Antibody mutations against a Sel1 repeat protein

A glutamate near the start of a helix stands out in this site, a charged side chain with alanines and leucines for neighbours. It belongs to the target, a Sel1 repeat family protein from Plectus sambesii, and the binder facing it is a 237-residue antibody Fv. Every structure here is computed, and every verdict on binding is inferred from those models rather than measured.

Target sequence: MYGMGKGVPQSDEEAVKWSRKAAEQGYAEAQFIMGMMYQEGKGVPQSDEEAVKWYKKAAGQGLAEAQANLGVMYQNGQGVPRSDEEAVKWYKKAAGQGLAEAQAYLALINMEKPGDQ

Starting Fv: VH: EVQLVESGGALVQPGRSLRLSCAASGFTFSNYIMHWVRQAPGKGLEWVSGILGSGDTIGYADSVKGRFTISRDNAKNSLYLQVNSLRAEDTALYYCVKDELEEDSSGIVYAYLDYWGQGTLVTVSS VL: DIVMTQFPLSLPVTPGEPASISCRSSQSLVFSSGNTYLDWYLQKPGQSPQLLIYLYSNRFSGVPDRFSGSGSGTDFTLKISRVEAEDVGVYYCMQSYKGYTFGQGTRLEIK

Structure prediction before any mutation:
């Protein structure tokens, strides 16, 4: 729920408008929401590059959820060059804050696969 | 079939140490997060600690930080909990617990605690 | 830390009747993936806990369909549509969104 004034936004564009204002004021949760909206193209043209920029801001403030999503972006090469090494670094930060989804991603990355040693 | 067998629980005096062990079989041990969960007599469940397949610790409950150390030996399919500076409130049945790891069709990853051992009893008598 | 609160703590039930157990978290358990990190466990007398429901509404393998989970981001319900004698035990909710925290438990007894 991002609304100010009369309550809930009526559309994705209204939600983006309110979230952007808060994100520009430095609120990490709003920066995370902006990242998700760009990643999904909700209320803004889809852009992995813009999503990463916003996720980096929120993750840099220590938001575990943004750190996990930034890890996913590196793992998949979305908006940044693909890098398992960078993904693991960000997943470790989120997992160190107790975020179970980041712990699960770390477990998956290290899982034995067909053809691996 | 997944099997988790805990050992090492004993009756000890306050301030002493124990090493709890869990022998795992029936799955590729090194792939899964493992946990210790404890239950004081007549009380509820309390998560104690967890550890990734890599050996990196995922954390400790505040009540045991600095006193307990989780570890694993993947070559021996074994999970450990070193329990130091034991207190009366550490009296509990200690369960070895497996985490399951799944990825759905959308690529979203999640985990849940699917198998529990029978537990090993630590009694700290003051 | 996320606090989990269960009610009731004691639940006497007549066999064949429905039962409902509530669990409330101190903050939302919904992650951006859409996953809601709330699980339910049953500990039968003298046994280890066993998983019933994961991700708030998914029945674990082998769990009878009389068990169902539902809820929102902070308020969750485990329902048993018709209680049977083997359902006796203590039911725990657990959050695994951030850290791992169990509710106090609900003791279900046949009256």
């Amino acid at each position: 729920m991002y609304g100010m004034g009369k309550g809930v936004p009526q559309s994705d564009e209204e939600a983006v408008k309110w979230s952007r204002k808060a994100a520009e004021q430095g609120y990490a949760e709003a920066q995370f929401i902006m990242g998700m909206m760009y990643q999904e193209g909700k209320g803004v043209p889809q852009s992995d590059e813009e999503a990463v920029k916003w996720y980096k801001k929120a993750a840099g403030q220590g938001l575990a959820e943004a750190q996990a999503n930034l890890g996913v972006m590196y793992q998949n090469g979305q908006g940044v060059p693909r890098s398992d090494e960078e993904a693991v670094k960000w997943y470790k930060k989120a997992a160190g804050q107790g975020l179970a989804e980041a712990q699960a991603y770390l477990a998956l990355i290290n899982m034995e696969k067909p053809g691996d040693q | 079939e997944v099997q988790l067998v805990e050992s090492g629980g004993a009756l000890v005096q306050p301030g002493r140490s124990l090493r709890l062990s869990c022998a795992a079989s029936g799955f590729t041990f090194s792939n899964y997060i493992m946990h210790w969960v404890r239950q004081a007599p007549g009380k509820g469940l309390e998560w104690v600690s967890g550890i990734l397949g890599s050996g990196d610790t995922i954390g400790y409950a505040d009540s045991v930080k600095g006193r307990f150390t989780i570890s694993r030996d993947n070559a021996k399919n074994s999970l450990y909990l070193q329990v130091n500076s034991l207190r009366a409130e550490d009296t509990a049945l200690y369960y070895c617990v497996k985490d399951e790891l799944e990825e759905d069709s959308s690529g979203i990853v999640y985990a849940y605690l699917d198998y529990w051992g029978q537990g090993t009893l630590v009694t700290v008598s003051s | 830390d996320i606090v989990m609160t269960q009610f009731p703590l004691s639940l006497p039930v007549t066999p064949g009747e429905p039962a409902s157990i509530s669990c409330r978290s101190s903050q939302s358990l919904v992650f951006s993936s859409g996953n809601t990190y709330l699980d339910w466990y049953l500990q039968k007398p003298g046994q280890s806990p066993q998983l019933l429901i994961y991700l708030y509404s998914n029945r674990f393998s082998g769990v009878p369909d009389r068990f169902s989970g539902s809820g929102s981001g902070t308020d969750f319900t485990l329902k048993i549509s018709r209680v049977e004698a083997e359902d006796v035990g203590v039911y725990y909710c657990m959050q695994s969104y951030k850290g791992y925290t169990f509710g106090q438990g609900t003791r279900l007894e046949i009256k």

Binder residues carry HC for the heavy chain or LC for the light chain, and numbering runs sequentially along each chain rather than by an antibody scheme. The glutamate is target E101, and in the starting model it takes hydrogen bonds from LC S33 and LC Y37. The LC also covers target E65, N69 and the loop at G98 and L99, while the HC lies along the target helix from Q103 onward and reaches M111 and E112 beyond it. This design is the current lead until a candidate outperforms it.

1. The first candidate combines L to I at HC position 52 with Y to I at LC position 37, and it is a far poorer predicted binder. In the lead, HC L52 of CDR-H2 only grazes target Q103, L106 and A107, whereas LC Y37 of CDR-L1 rests against target E101 and hydrogen bonds to it. Isoleucine has no hydroxyl to offer a carboxylate, which makes the LC mutation the likelier cause. The candidate cannot be placed reliably on the target, however, and the pairing leaves the blame unsettled.

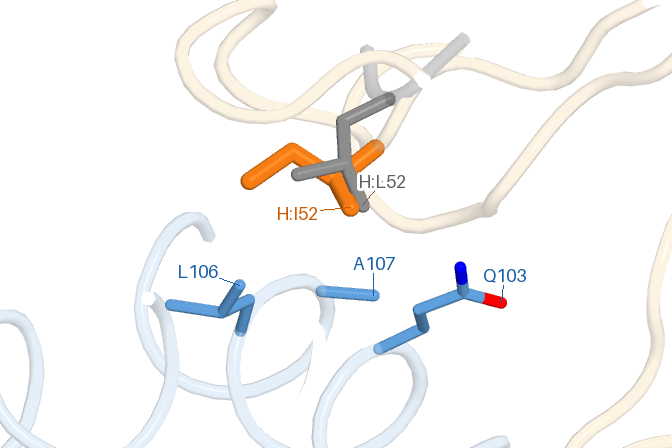
L to I at HC position 52, with the old side chain in gray, the new one in orange and target Q103, L106 and A107 in blue. The close-ups each come from a single predicted structure, whose polar contacts are dashed; the text goes by what most predictions agree on, which may be fewer bonds.

2. With Y to S at LC position 37 alone, the candidate underperforms badly in silico. No dependable pose emerges, so there are no new contacts to inspect. Serine keeps a hydroxyl but holds it much closer to the backbone. Tyrosine probably suits this spot because its ring both lies against target E101 and carries the hydroxyl far enough to meet it.

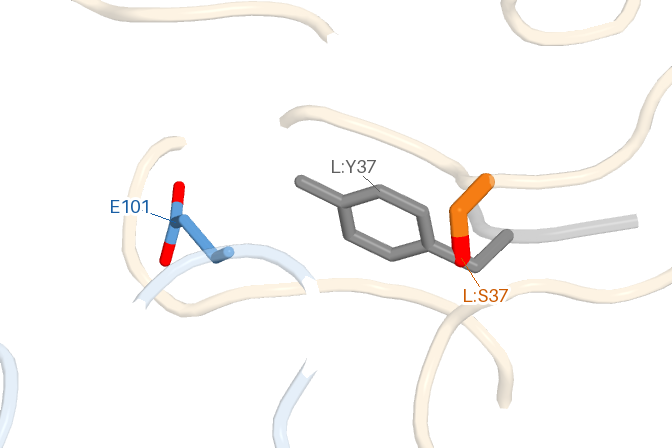
Y to S at LC position 37, beside target E101.

3. L to K at HC position 101 and E to D at HC position 103, both in CDR-H3, give a much poorer predicted binder. HC L101 normally sits on a nonpolar patch formed by target A104, A107, L108 and M111, and HC E103 leans on target L108. The candidate's placement is uncertain. Burying a lysine charge on that patch should be costly, and aspartate has less reach than glutamate, so either mutation could contribute.

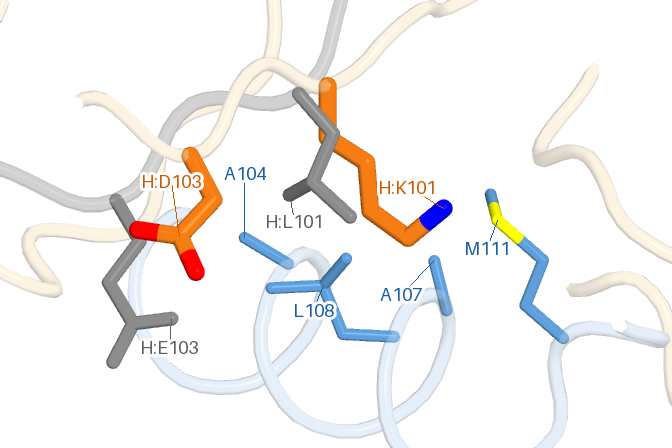
L to K at HC position 101 and E to D at HC position 103, with target A104, A107, L108 and M111.

4. Next comes V to L at HC position 109, which underperforms the current lead in silico. This CDR-H3 valine fits against target A104, Y105 and L108, but leucine keeps only L108. Farther off, HC Y32 loses target M111, and HC I33 and HC L101 both lose target A107. The longer side chain seems to prop the HC away from the helix, so added hydrophobic bulk yields less packing.

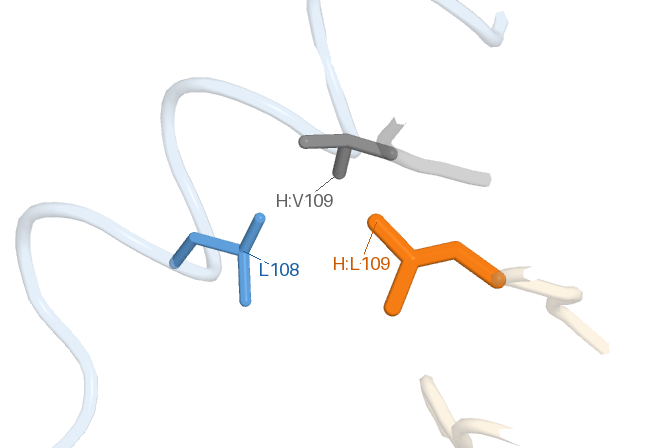
V to L at HC position 109 near target L108, with the old binder laid onto the new pose.

5. Changing F to A at LC position 31 makes a poorer predicted binder. The phenylalanine, in CDR-L1, spans target E65, L99 and E101, while alanine reaches only E101. LC K98 also loses its contacts with target Q97 and G98. The ring appears to bridge separate stretches of the target and may help seat the neighbouring CDR-L3.

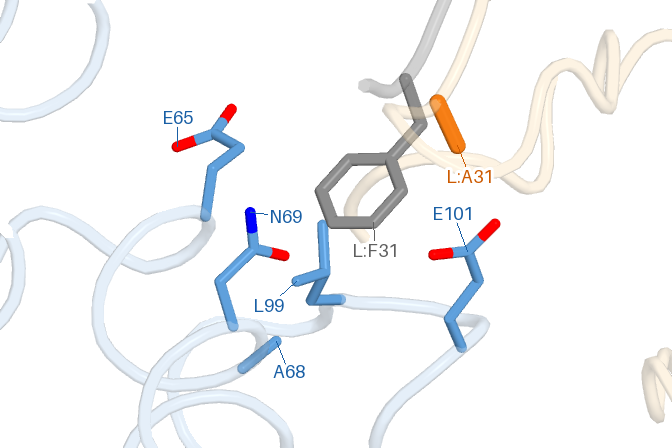
F to A at LC position 31, among target E65, A68, N69, L99 and E101.

6. F to I at LC position 31 underperforms the current lead in silico by a wide margin. The ring's contacts with target E65, L99 and E101 give way to a complex too uncertain to interpret. Since isoleucine fares worse than the smaller alanine, hydrophobicity alone cannot explain this position. A flat ring may slip into a space where a side chain branched near the backbone gets in the way.

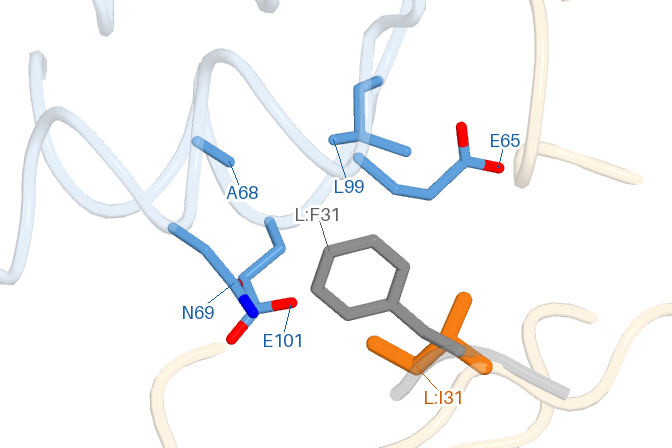
F to I at LC position 31, with target E65, A68, N69, L99 and E101.

7. A candidate carrying I to V at HC position 33 and S to G at LC position 96 is a far poorer predicted binder. HC I33 of CDR-H1 lies against target Q103 and A107 in the lead, and LC S96 of CDR-L3 just brushes target A100. Valine removes a little packing surface and glycine could loosen the loop, but without a trustworthy pose or a single mutant, these explanations cannot be separated.

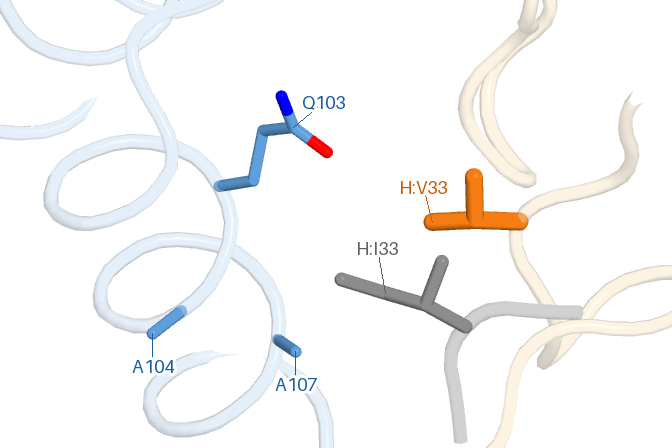
I to V at HC position 33, next to target Q103, A104 and A107.

8. Pairing I to Q at HC position 58 with Y to V at LC position 97 produces a candidate that underperforms severely in silico. HC I58 of CDR-H2 contacts target Q103. LC Y97 of CDR-L3 does more, lying across target E65 and L99, hydrogen bonding to E65 and pairing its backbone with that of target A100. The candidate has no reliable docked position. Valine supplies neither ring nor hydroxyl, a plausible cause, though the more polar glutamine may share responsibility.

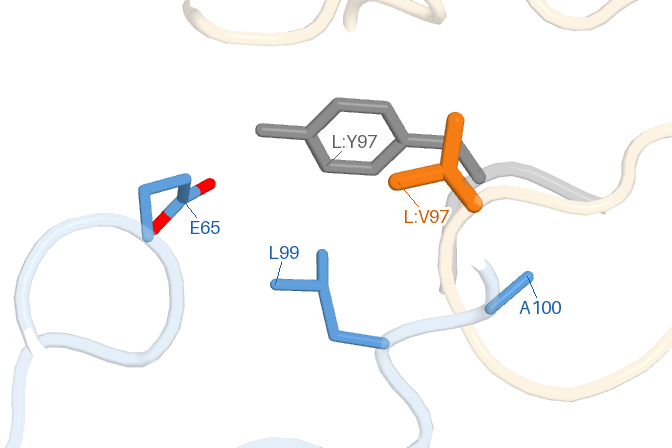
Y to V at LC position 97 near target E65, L99 and A100, with the variant laid onto the earlier design's pose.

9. T to S at HC position 28 comes with Y to G at LC position 37, and the result is a much poorer predicted binder. HC T28 of CDR-H1 has only a glancing contact with target E112, while glycine removes the whole LC side chain that engaged target E101. The complex cannot be modelled with confidence. The HC mutation is not isolated, but the earlier serine at LC position 37 suggests that losing the tyrosine is enough.

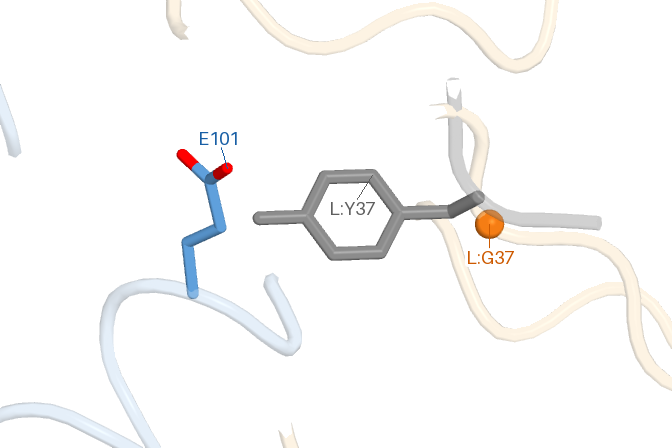
Y to G at LC position 37, facing target E101.

10. S to N at HC position 54 comes with L to M at HC position 113, and the result is a better predicted binder. HC S54 of CDR-H2 has no lasting contact with the target, and the longer asparagine just reaches target N110. HC position 113, in CDR-H3, makes no consistent target contact with either side chain. So light a touch hardly explains the gain, and neither mutation can take the credit alone. Both are carried forward in the new lead.

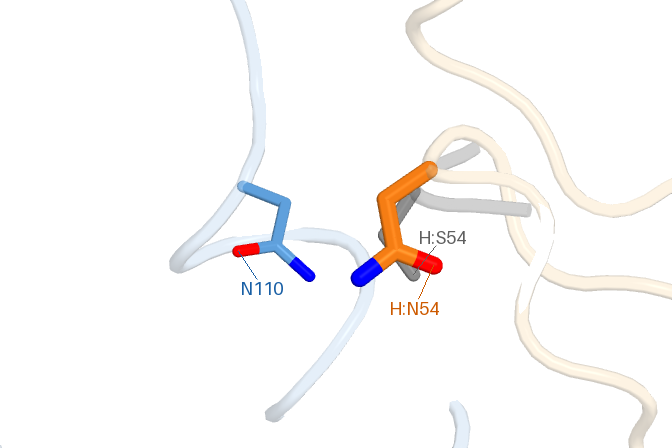
S to N at HC position 54, alongside target N110.

11. Within CDR-H2, L to V at HC position 52 and D to N at HC position 56 together underperform heavily in silico. In the current lead, HC L52 rests on target L106 and HC D56 forms a salt bridge with target K92. Valine is shorter and asparagine is uncharged, so both interactions could suffer, but the model offers no credible pose to show which matters.

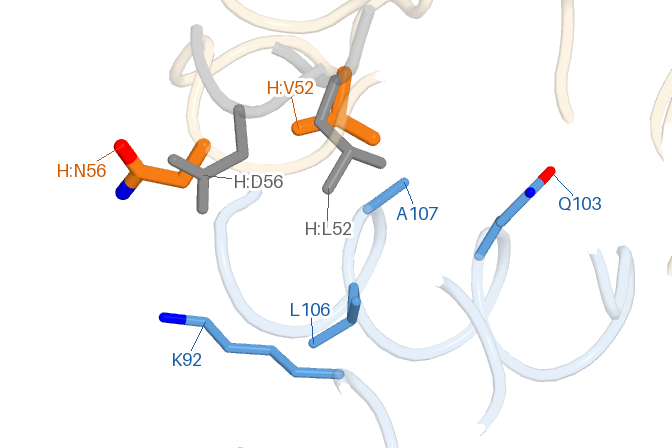
L to V at HC position 52 and D to N at HC position 56, laid onto the earlier design's pose with target K92, Q103, L106 and A107.

12. With F to L at HC position 29 and L to F at HC position 101, the candidate is a far poorer predicted binder. HC F101 still touches target A107, L108 and M111 but lacks the leucine's contact with A104, perhaps because a rigid ring follows the helix surface less closely. HC position 29 has no persistent target contact before or after. Phenylalanine there commonly supports CDR-H1 from within, so an indirect cost is also possible.

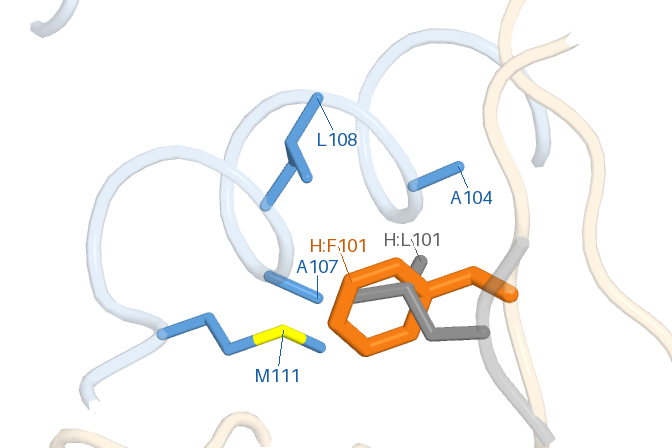
L to F at HC position 101, over target A104, A107, L108 and M111.

13. The combination of L to H at HC position 101 and N to R at LC position 35 underperforms greatly in silico. Histidine keeps target A107, L108 and M111, misses A104 and brings polar nitrogens to a greasy surface. In CDR-L1, LC N35 skims target E101, yet arginine finds no stable partner despite its complementary charge. HC N31 also stops packing against target E112. Either mutation may account for the decline.

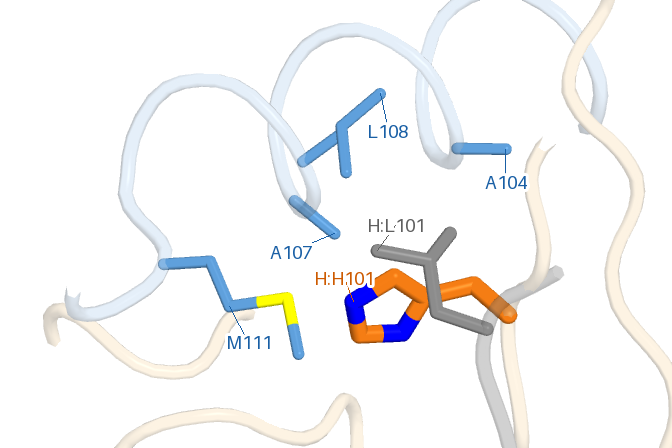
L to H at HC position 101, with target A104, A107, L108 and M111.

14. On its own, V to P at HC position 109 outperforms the current lead in silico. Proline touches target A104, Y105 and L108 just as valine does. Elsewhere, HC E103 regains its starting contact with target L108, and the salt bridge from HC D56 to target K92 disappears, so that bridge looks dispensable here. Proline is compact, unlike the leucine tried earlier, and its restricted backbone may hold CDR-H3 in a suitable shape. This candidate becomes the lead.

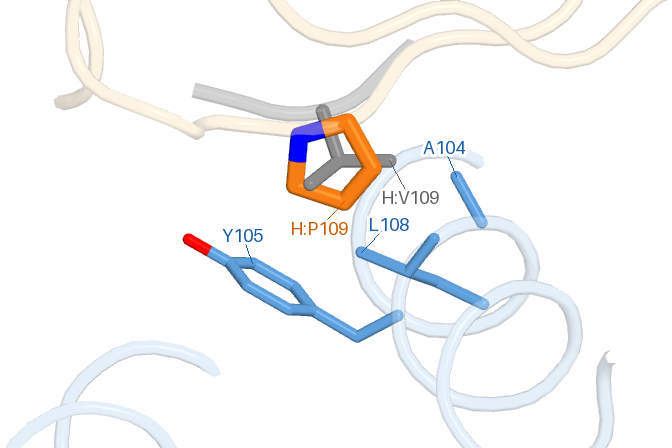
V to P at HC position 109, against target A104, Y105 and L108.

15. Mutating N to V at HC position 54 leaves predicted binding essentially unchanged. The asparagine sits against target N110 in the current lead, and valine does the same. Because a nonpolar side chain serves about as well, the contact probably does not depend on the amide. The lead keeps its asparagine.

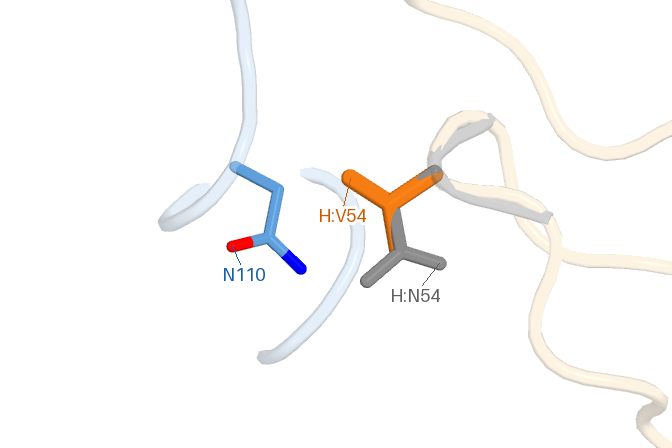
N to V at HC position 54, beside target N110.

16. P to A at HC position 109, together with Y to V at LC position 97, gives a much poorer predicted binder. Alanine retains the contacts with target A104, Y105 and L108. LC V97, by contrast, merely grazes target G98, L99 and A100, and the hydrogen bonds to target E65 and A100 are gone. HC L101 also loses target L108, and LC K98 loses target G98. The contacts point toward the missing tyrosine, although giving up proline's rigidity could add to the loss.

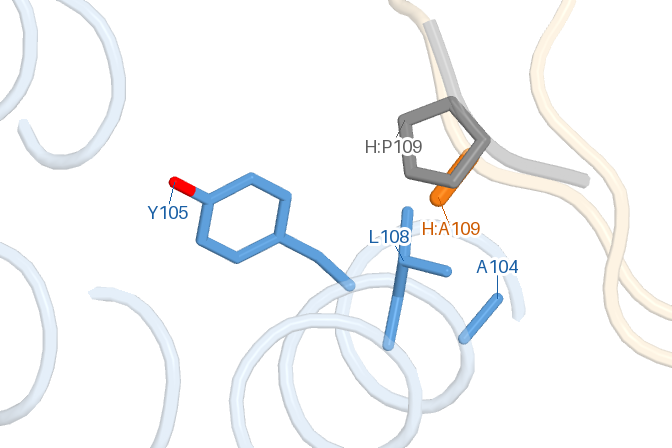
P to A at HC position 109, with target A104, Y105 and L108.

17. A candidate with L to M at HC position 101 underperforms in silico. Methionine holds on to target L108 and M111 but loses A104 and A107, and a new contact between LC Y37 and target A100 does not make up the difference. Both side chains are nonpolar, so shape is the likely issue. Leucine's forked end seems better able to fill the shallow space above the alanines.

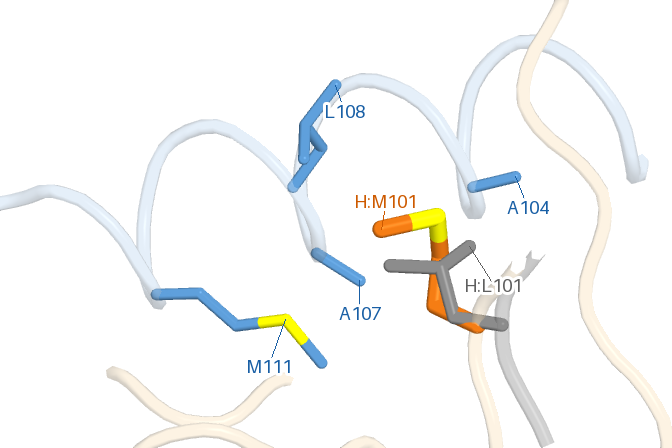
L to M at HC position 101, among target A104, A107, L108 and M111.

The best design overall is candidate 14, which carries S to N at HC position 54, V to P at HC position 109 and L to M at HC position 113. It is a far better predicted binder than the starting Fv, and its interface is modelled with confidence.

Final Fv: VH: EVQLVESGGALVQPGRSLRLSCAASGFTFSNYIMHWVRQAPGKGLEWVSGILGNGDTIGYADSVKGRFTISRDNAKNSLYLQVNSLRAEDTALYYCVKDELEEDSSGIPYAYMDYWGQGTLVTVSS VL: DIVMTQFPLSLPVTPGEPASISCRSSQSLVFSSGNTYLDWYLQKPGQSPQLLIYLYSNRFSGVPDRFSGSGSGTDFTLKISRVEAEDVGVYYCMQSYKGYTFGQGTRLEIK

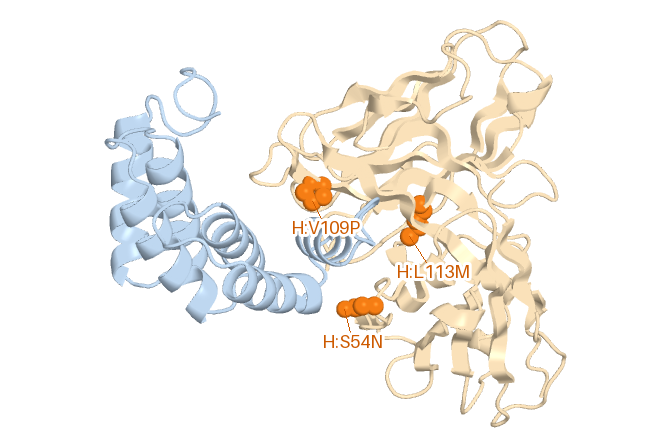
The whole final complex, with the target in pale blue, the binder in pale orange and the side chains that differ from the start as orange spheres.

On the nonpolar face of the target helix, the predictions favor closely fitted aliphatic side chains. Leucine at HC position 101 covers target A104, A107, L108 and M111. Methionine covers less, and charged or aromatic replacements appear only in paired candidates with much poorer predicted binding. At HC position 109, over target A104, Y105 and L108, the preference is for something compact, with proline ahead of valine and the longer leucine best avoided.

Around target E101 and E65, the predictions favor aromatic residues on the LC. Tyrosine at LC position 37 offers E101 both a ring and a hydrogen bond, and phenylalanine at LC position 31 spans target E65, L99 and E101. Tyrosine at LC position 97 also looks worth keeping for its bond to E65, though it is only ever replaced alongside another mutation. Small or branched substitutes for these rings are best avoided.

At the rim, HC position 54 accepts asparagine or valine against target N110, and the salt bridge to target K92 appears optional. HC I33, HC L52 and HC I58 line the helix and are sensible to retain, although their separate contributions, like that of HC M113, remain unresolved. Overall, the models favor a binder that meets the glutamates with aromatic rings and tyrosine hydroxyls and lays a snug, nonpolar part of CDR-H3 on the helix.